The target is the Lrp/AsnC ligand binding domain-containing protein from a Thermoplasmatota archaeon.

Target sequence: MKWVENNMINAYMFMNVEPGCSQQTLTRMRRVNQIESVSVVSGDHDLIARVSVDDLERLHDITAEVHCIRGVMKTNTHVISKEINVGK

Starting minibinder sequence: DLKKLVLVEYELTLPDGRKLSSQLIARKKKSISNDSLLERFKSSIKTIARRNSEGSPDREFRVRVKLTDLDSGDSETFEFAFTFPNGRRKKR

Predicted complex (target, then binder):
Amino acid sequence: MKWVENNMINAYMFMNVEPGCSQQTLTRMRRVNQIESVSVVSGDHDLIARVSVDDLERLHDITAEVHCIRGVMKTNTHVISKEINVGK
Amino acid sequence: DLKKLVLVEYELTLPDGRKLSSQLIARKKKSISNDSLLERFKSSIKTIARRNSEGSPDREFRVRVKLTDLDSGDSETFEFAFTFPNGRRKKR
């Protein structure tokens, strides 16, 4: 017997943007529903967003919305398969 | 399992040569072909392209999409191109 779980799908979206576009992108991402947070980071990516959706098709829609923000060049979205809360 | 996971990688080349790319996971029913999944991504990519087409009517957008079955590792690559002369056009 199988059943369908109705769990939220959580993901990290790593982004690269054109030089000088990080603040604009942050501002525009506030309008994208299901984005819980966006951080400016160091390293090979410019921004990381935490995204929460109820199915993977919504993740496609979010990806397209993000790419409609001028200056966004790459997105790489990783679905979280396991996560724990480290209460301290 | 009625559904399987597919890694989707796509690259959109704008008329000015800039490239936009994405990588994400999608679900697909095992009984359908990659073509059905591709059609959904074509729609999304055309939306992105239209938003980046300002001042560039009749200029070509090129797309490469790679779909990889995460169970088998088998992959399939699709390439296509389109323009926005006076409205949207879709290829069969």

Binding has not been measured; every structure and outcome described here is a computed prediction.

Introduced into the starting binder, L24I/A26F/E54Q greatly lowers the predicted affinity. On the binder's second strand, L24 rests against target H60 and A26 grazes target L56 and H60, while the loop residue E54 forms a salt bridge with target R70. The mutations change the shape of one side chain, enlarge another and remove a charge. The variant has no reliable docked structure, and the effects cannot be separated. The starting design remains the current lead.

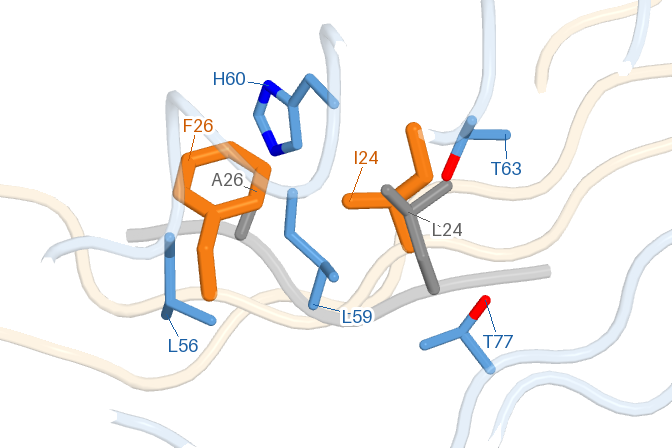
L24I and A26F are overlaid on the lead's pose near target L56, H60 and T63, with old side chains in gray, new ones in orange and target residues in blue. In every panel, a dashed line is a polar contact in that particular model; the text goes by what most predictions agree on, which may be fewer bonds.

Were the binder to take on D1V/A26Q/N52D, the predicted result would be a large loss of binding. Binder D1 has no lasting contact with the target, and N52, in the first helix, lies close to target H67. Again the model cannot place the variant with confidence. Both steps so far enlarge A26, which may have little room, but neither tests it alone.

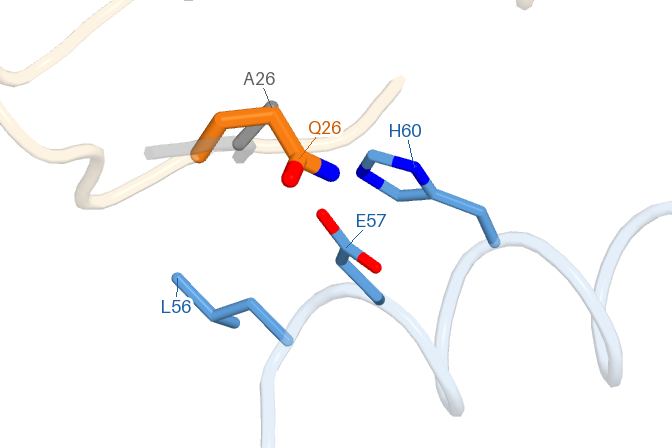
A26Q is overlaid on the lead's pose beside target L56, E57 and H60.

The Y10T variant is predicted to bind far less tightly than the current lead. Y10, on the binder's first strand, only brushes target T63 and H67, yet with threonine no convincing complex emerges. The large ring may shelter the edge of the interface or support the binder's own fold.

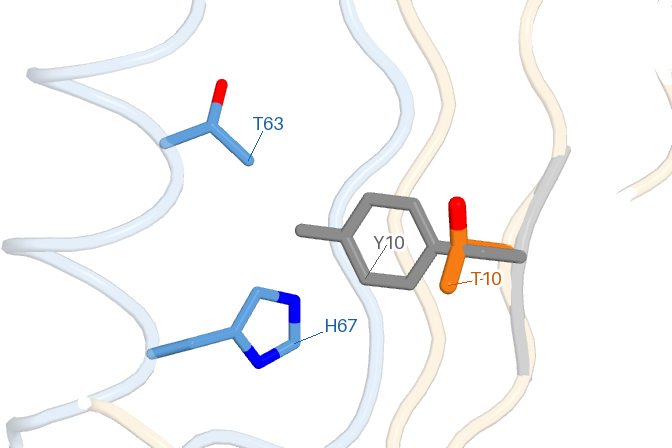
Y10T is overlaid on the lead's pose near target T63 and H67.

Under I48V, the computed affinity hardly moves. I48, in the binder's first helix, sits against target A64 and H67, and valine keeps both contacts despite being one carbon smaller. Either branched nonpolar side chain appears adequate, and the lead keeps isoleucine.

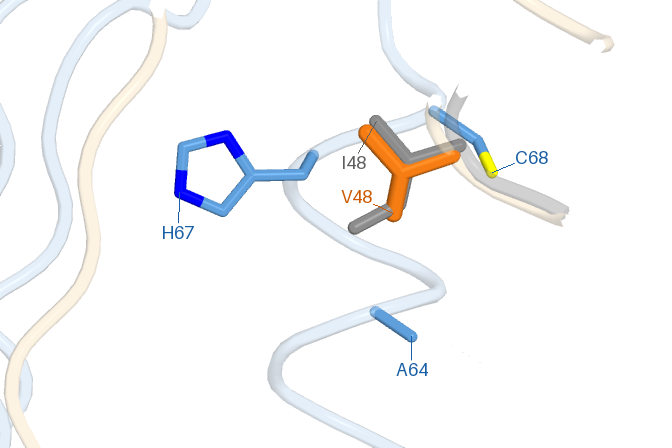
I48V is shown with target A64, H67 and C68.

The next step assesses R51L, whose predicted binding is much weaker than that of the current lead. R51 lies one helical turn beyond I48 and leans on target C68. Leucine might seem a natural partner for cysteine, but the variant finds no dependable binding position. Its forked side chain may fit badly where the slender, flexible arginine can bend away.

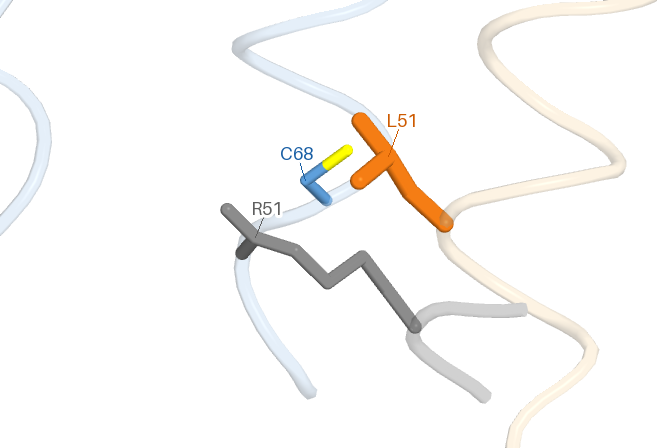
R51L is overlaid on the lead's pose beside target C68.

According to the structural model, Y10Q sharply decreases binding. Glutamine reaches farther than threonine and can form hydrogen bonds, but it too leaves the complex uncertain. A polar group alone evidently does not replace what the binder's tyrosine supplies near target T63 and H67.

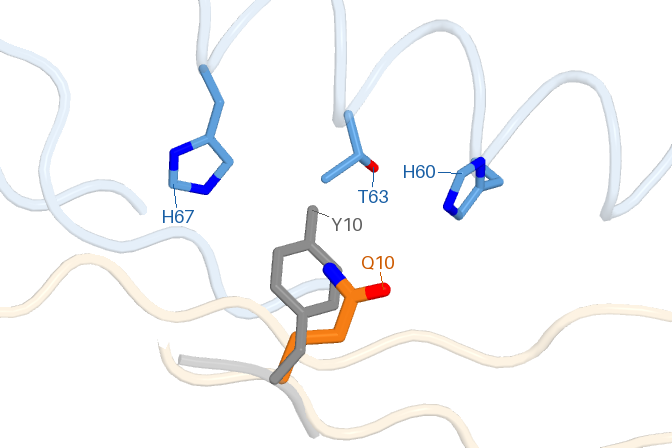
Y10Q is shown with target H60, T63 and H67.

Introduced into the binder's first helix, S44E severely compromises the predicted affinity. The serine makes only glancing contact with target A64, and the glutamate variant cannot be placed reliably. This face of the target helix carries the acidic E57 and D61, so repulsion of the added negative charge is a plausible cause.

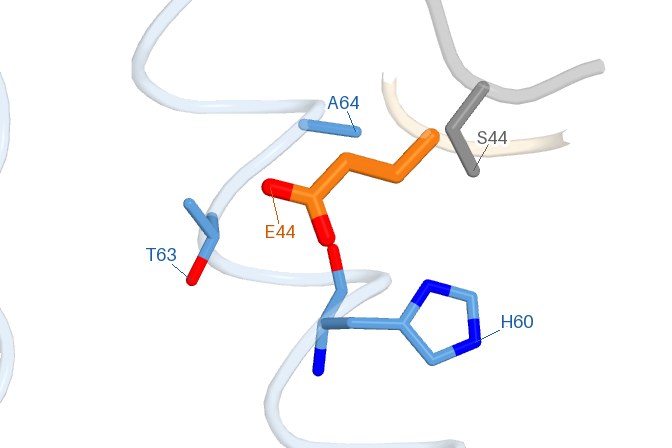
S44E is shown with target H60, T63 and A64.

Were the binder to take on R51A, the model would predict an improvement in binding. Alanine retains arginine's contact with target C68 using just a methyl group. It also favors a helical backbone and may let the two helices sit together more comfortably. R51A is carried forward into the current lead.

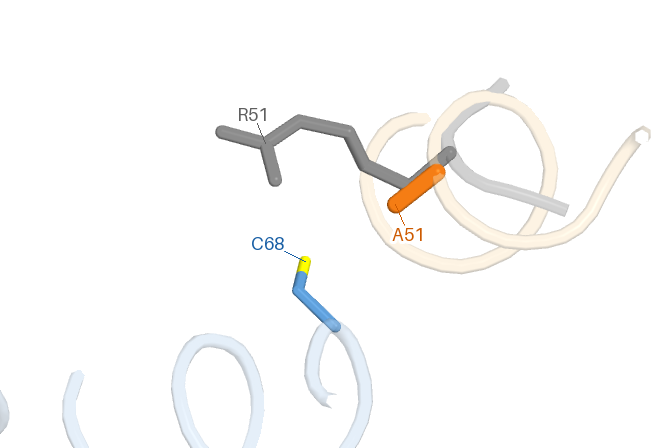
R51A is shown beside target C68.

The Y10D variant is expected to bind far less tightly than the current lead. Aspartate gives up tyrosine's light contacts with target T63 and H67 and only skims H60. Two hydrogen bonds also disappear, from binder S22 to target T75 and from the backbone of binder I25 to target H60. Position 10 thus seems to influence how the neighboring strand meets the target.

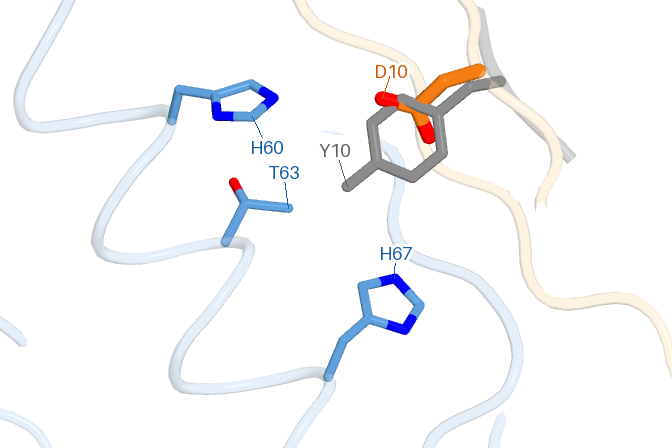
Y10D is shown with target H60, T63 and H67.

Under Y10R/K19R/L24F, the predicted affinity stays about level. Binder R10 remains just within reach of target H67, R19 grazes target M73 as lysine does, and F24 takes over leucine's contact with target H60. That histidine gains a hydrogen bond with binder S44 and loses the one with the I25 backbone. In this combination position 10 can do without an aromatic ring, perhaps because arginine is also large and ends in a flat group. The lead is unchanged.

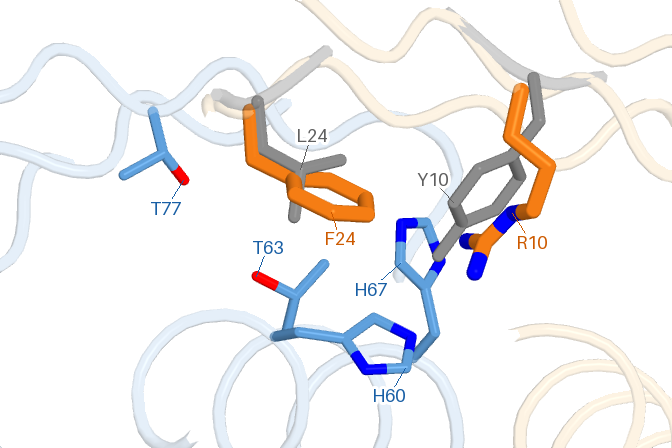
L24F and Y10R are shown with target H60, T63, H67 and T77.

For L20I/I25T/N52Y, computed binding is on par with that of the current lead. On the binder's second strand, I20 keeps leucine's contact with target M73 and adds H67, while T25 loses the backbone hydrogen bond to target H60 and brushes L56, T77 and V79. In the lead, binder N52 hydrogen-bonds to the backbone of target H67; tyrosine instead lies against R70 and bonds to the backbone of G71. The backbone of binder A51 also gains a bond to R70. Gains and losses may cancel, and none of these mutations is kept.

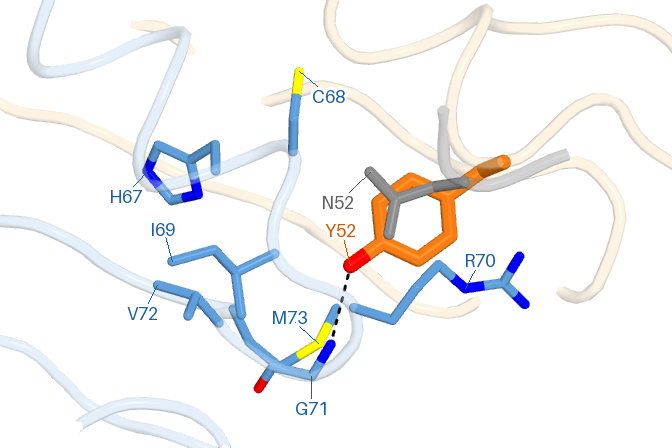
N52Y is shown with target H67, R70, G71 and their neighbors.

According to the structural model, L20K increases binding. The binder gives up leucine's nonpolar contact with target M73, and lysine forms hydrogen bonds to the backbone of target H67, I69 and V72. Here the target helix ends and turns into a loop, leaving carbonyl oxygens available. A positive amino group on a long tether suits such a site, which probably explains the gain. Binder L24 also picks up a contact with target T63. L20K joins R51A in the current lead.

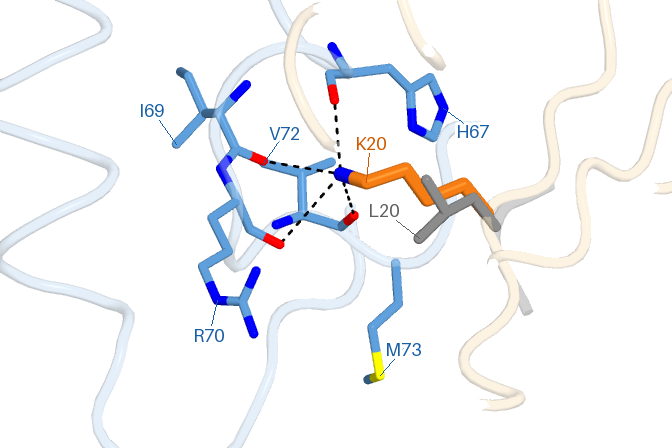
L20K is shown with target H67, I69, V72 and M73.

Introduced together on the binder's second strand, R18H/Q23T/L24T leaves the predicted affinity roughly conserved. Histidine loses arginine's salt bridge with target E18, but also removes a positive charge from beside target R70, which may compensate. Binder T23 retains the contact with target N76 and the backbone hydrogen bonds to T75 and T77, since this strand pairing uses main-chain atoms. Binder T24 trades leucine's packing against target H60 and T63 for faint contacts with H60 and T77. The lead stays as it is.

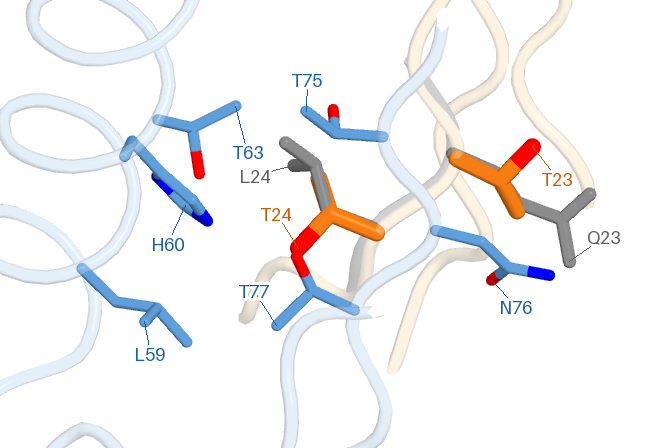
Q23T and L24T are shown with target H60, T63, T75, N76 and T77.

Were the binder to take on N52M, a large loss of binding would be expected. Methionine cannot reproduce asparagine's hydrogen bond to the backbone of target H67, and the model no longer settles on a trustworthy complex. The tyrosine tolerated earlier, alongside other mutations, bonds to the target backbone at G71. Position 52 therefore appears to favor a hydrogen bond donor.

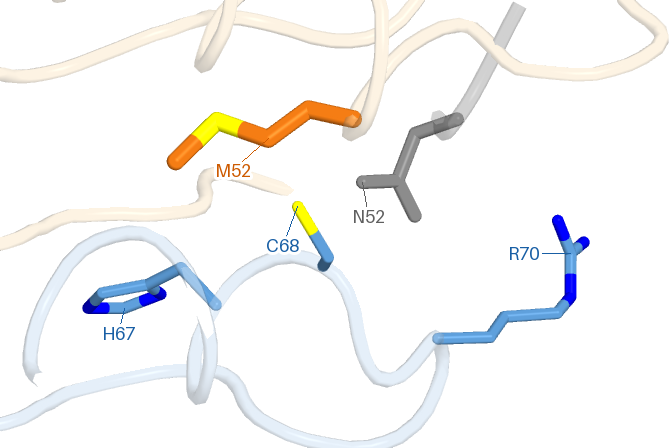
N52M is overlaid on the lead's pose near target H67, C68 and R70.

The L24Q variant is predicted to bind about as tightly as the current lead. Glutamine lies against target H60 and T63 just as leucine does. Both partners are polar, which may be why this binder position need not be strictly hydrophobic. Leucine is retained.

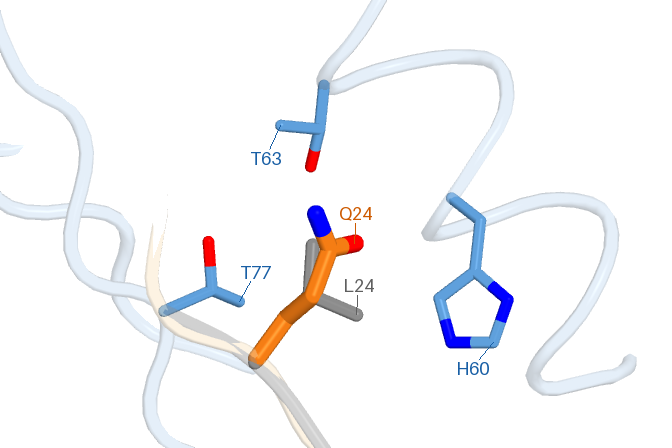
L24Q is shown with target H60, T63 and T77.

Under A51L, the modelled affinity moves steeply downward. Leucine still touches target C68, but binder L24 parts from target T63, N52 loses its bond to the backbone of target H67, and E54 loses its salt bridge with target R70. These scattered losses suggest that leucine shifts the binder out of position. It has now fared badly in place of both arginine and alanine, so its branched shape is a likelier cause than size alone. A51 stays.

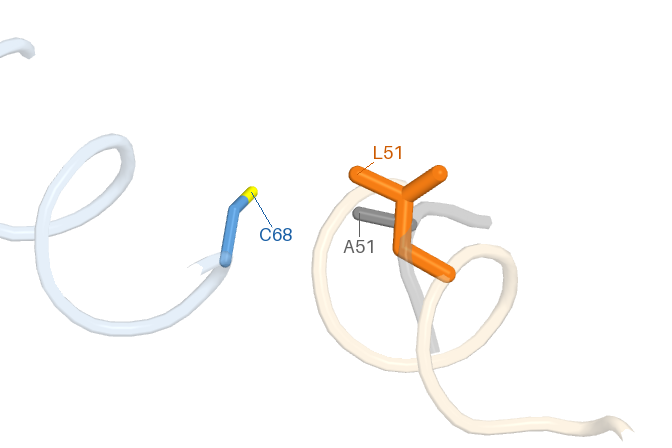
A51L is shown beside target C68.

The next variant assessed is Y10W/S44R/S72T, and its predicted binding is stronger than that of the current lead. Binder W10 packs against target H67, which tyrosine only brushes, and K20 now packs against that histidine too. Where binder S44 just reaches target D61 and A64, arginine forms salt bridges with E57 and D61, hydrogen-bonds to the E57 backbone and lies along H60 and A64. This agrees with the poor result for glutamate at the same position. Binder loop position 72 has no lasting target contact with either side chain. W10 and R44 are plausible contributors, although neither is tested alone, and all three mutations are kept.

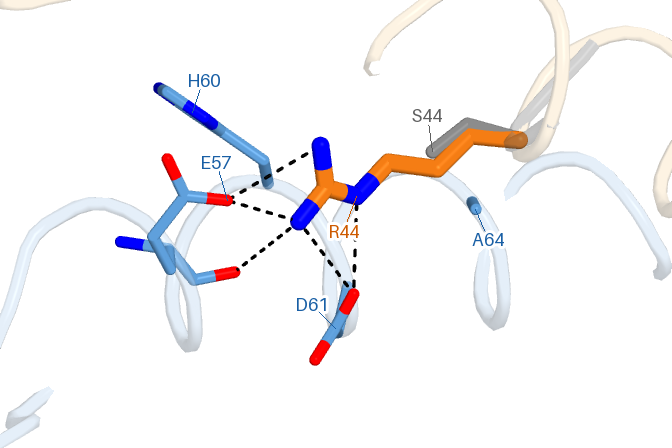
S44R is shown with target E57, H60, D61 and A64.

The best design overall carries Y10W/L20K/S44R/R51A/S72T. Its interface is modelled with confidence, and it is predicted to bind far better than the starting design.

Final minibinder sequence: DLKKLVLVEWELTLPDGRKKSSQLIARKKKSISNDSLLERFKSRIKTIARANSEGSPDREFRVRVKLTDLDTGDSETFEFAFTFPNGRRKKR

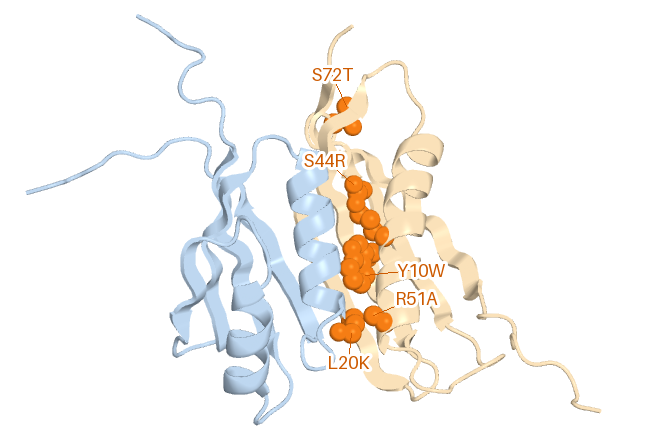
The whole final complex is shown with the target in pale blue, the binder in pale orange and the side chains that differ from the start as orange spheres.

For this target, the predictions favor a binder that pairs with its strand and covers the adjacent helix. The backbones of binder S21 and Q23 pair with target M73, T75 and T77, supported by a hydrogen bond from S22 to T75. Along the target helix, binder R27 meets L56, L24 and F41 meet H60, and a branched nonpolar residue at position 48 covers A64 and H67. Position 24 is fairly permissive, accepting glutamine alone and phenylalanine or threonine in combinations.

The predictions also favor positive side chains in two places: arginines at binder positions 40 and 44 facing the target's acidic E57 and D61, and lysine at 20 facing the backbone at the end of the target helix. Position 10 prefers a large residue near target H67, position 51 does best with alanine against target C68, and position 52 appears to need a hydrogen bond donor. The models disfavor threonine, glutamine or aspartate at 10, glutamate at 44, leucine at 51 and methionine at 52. Enlarging A26 is also suspect, though that evidence comes only from combined mutations.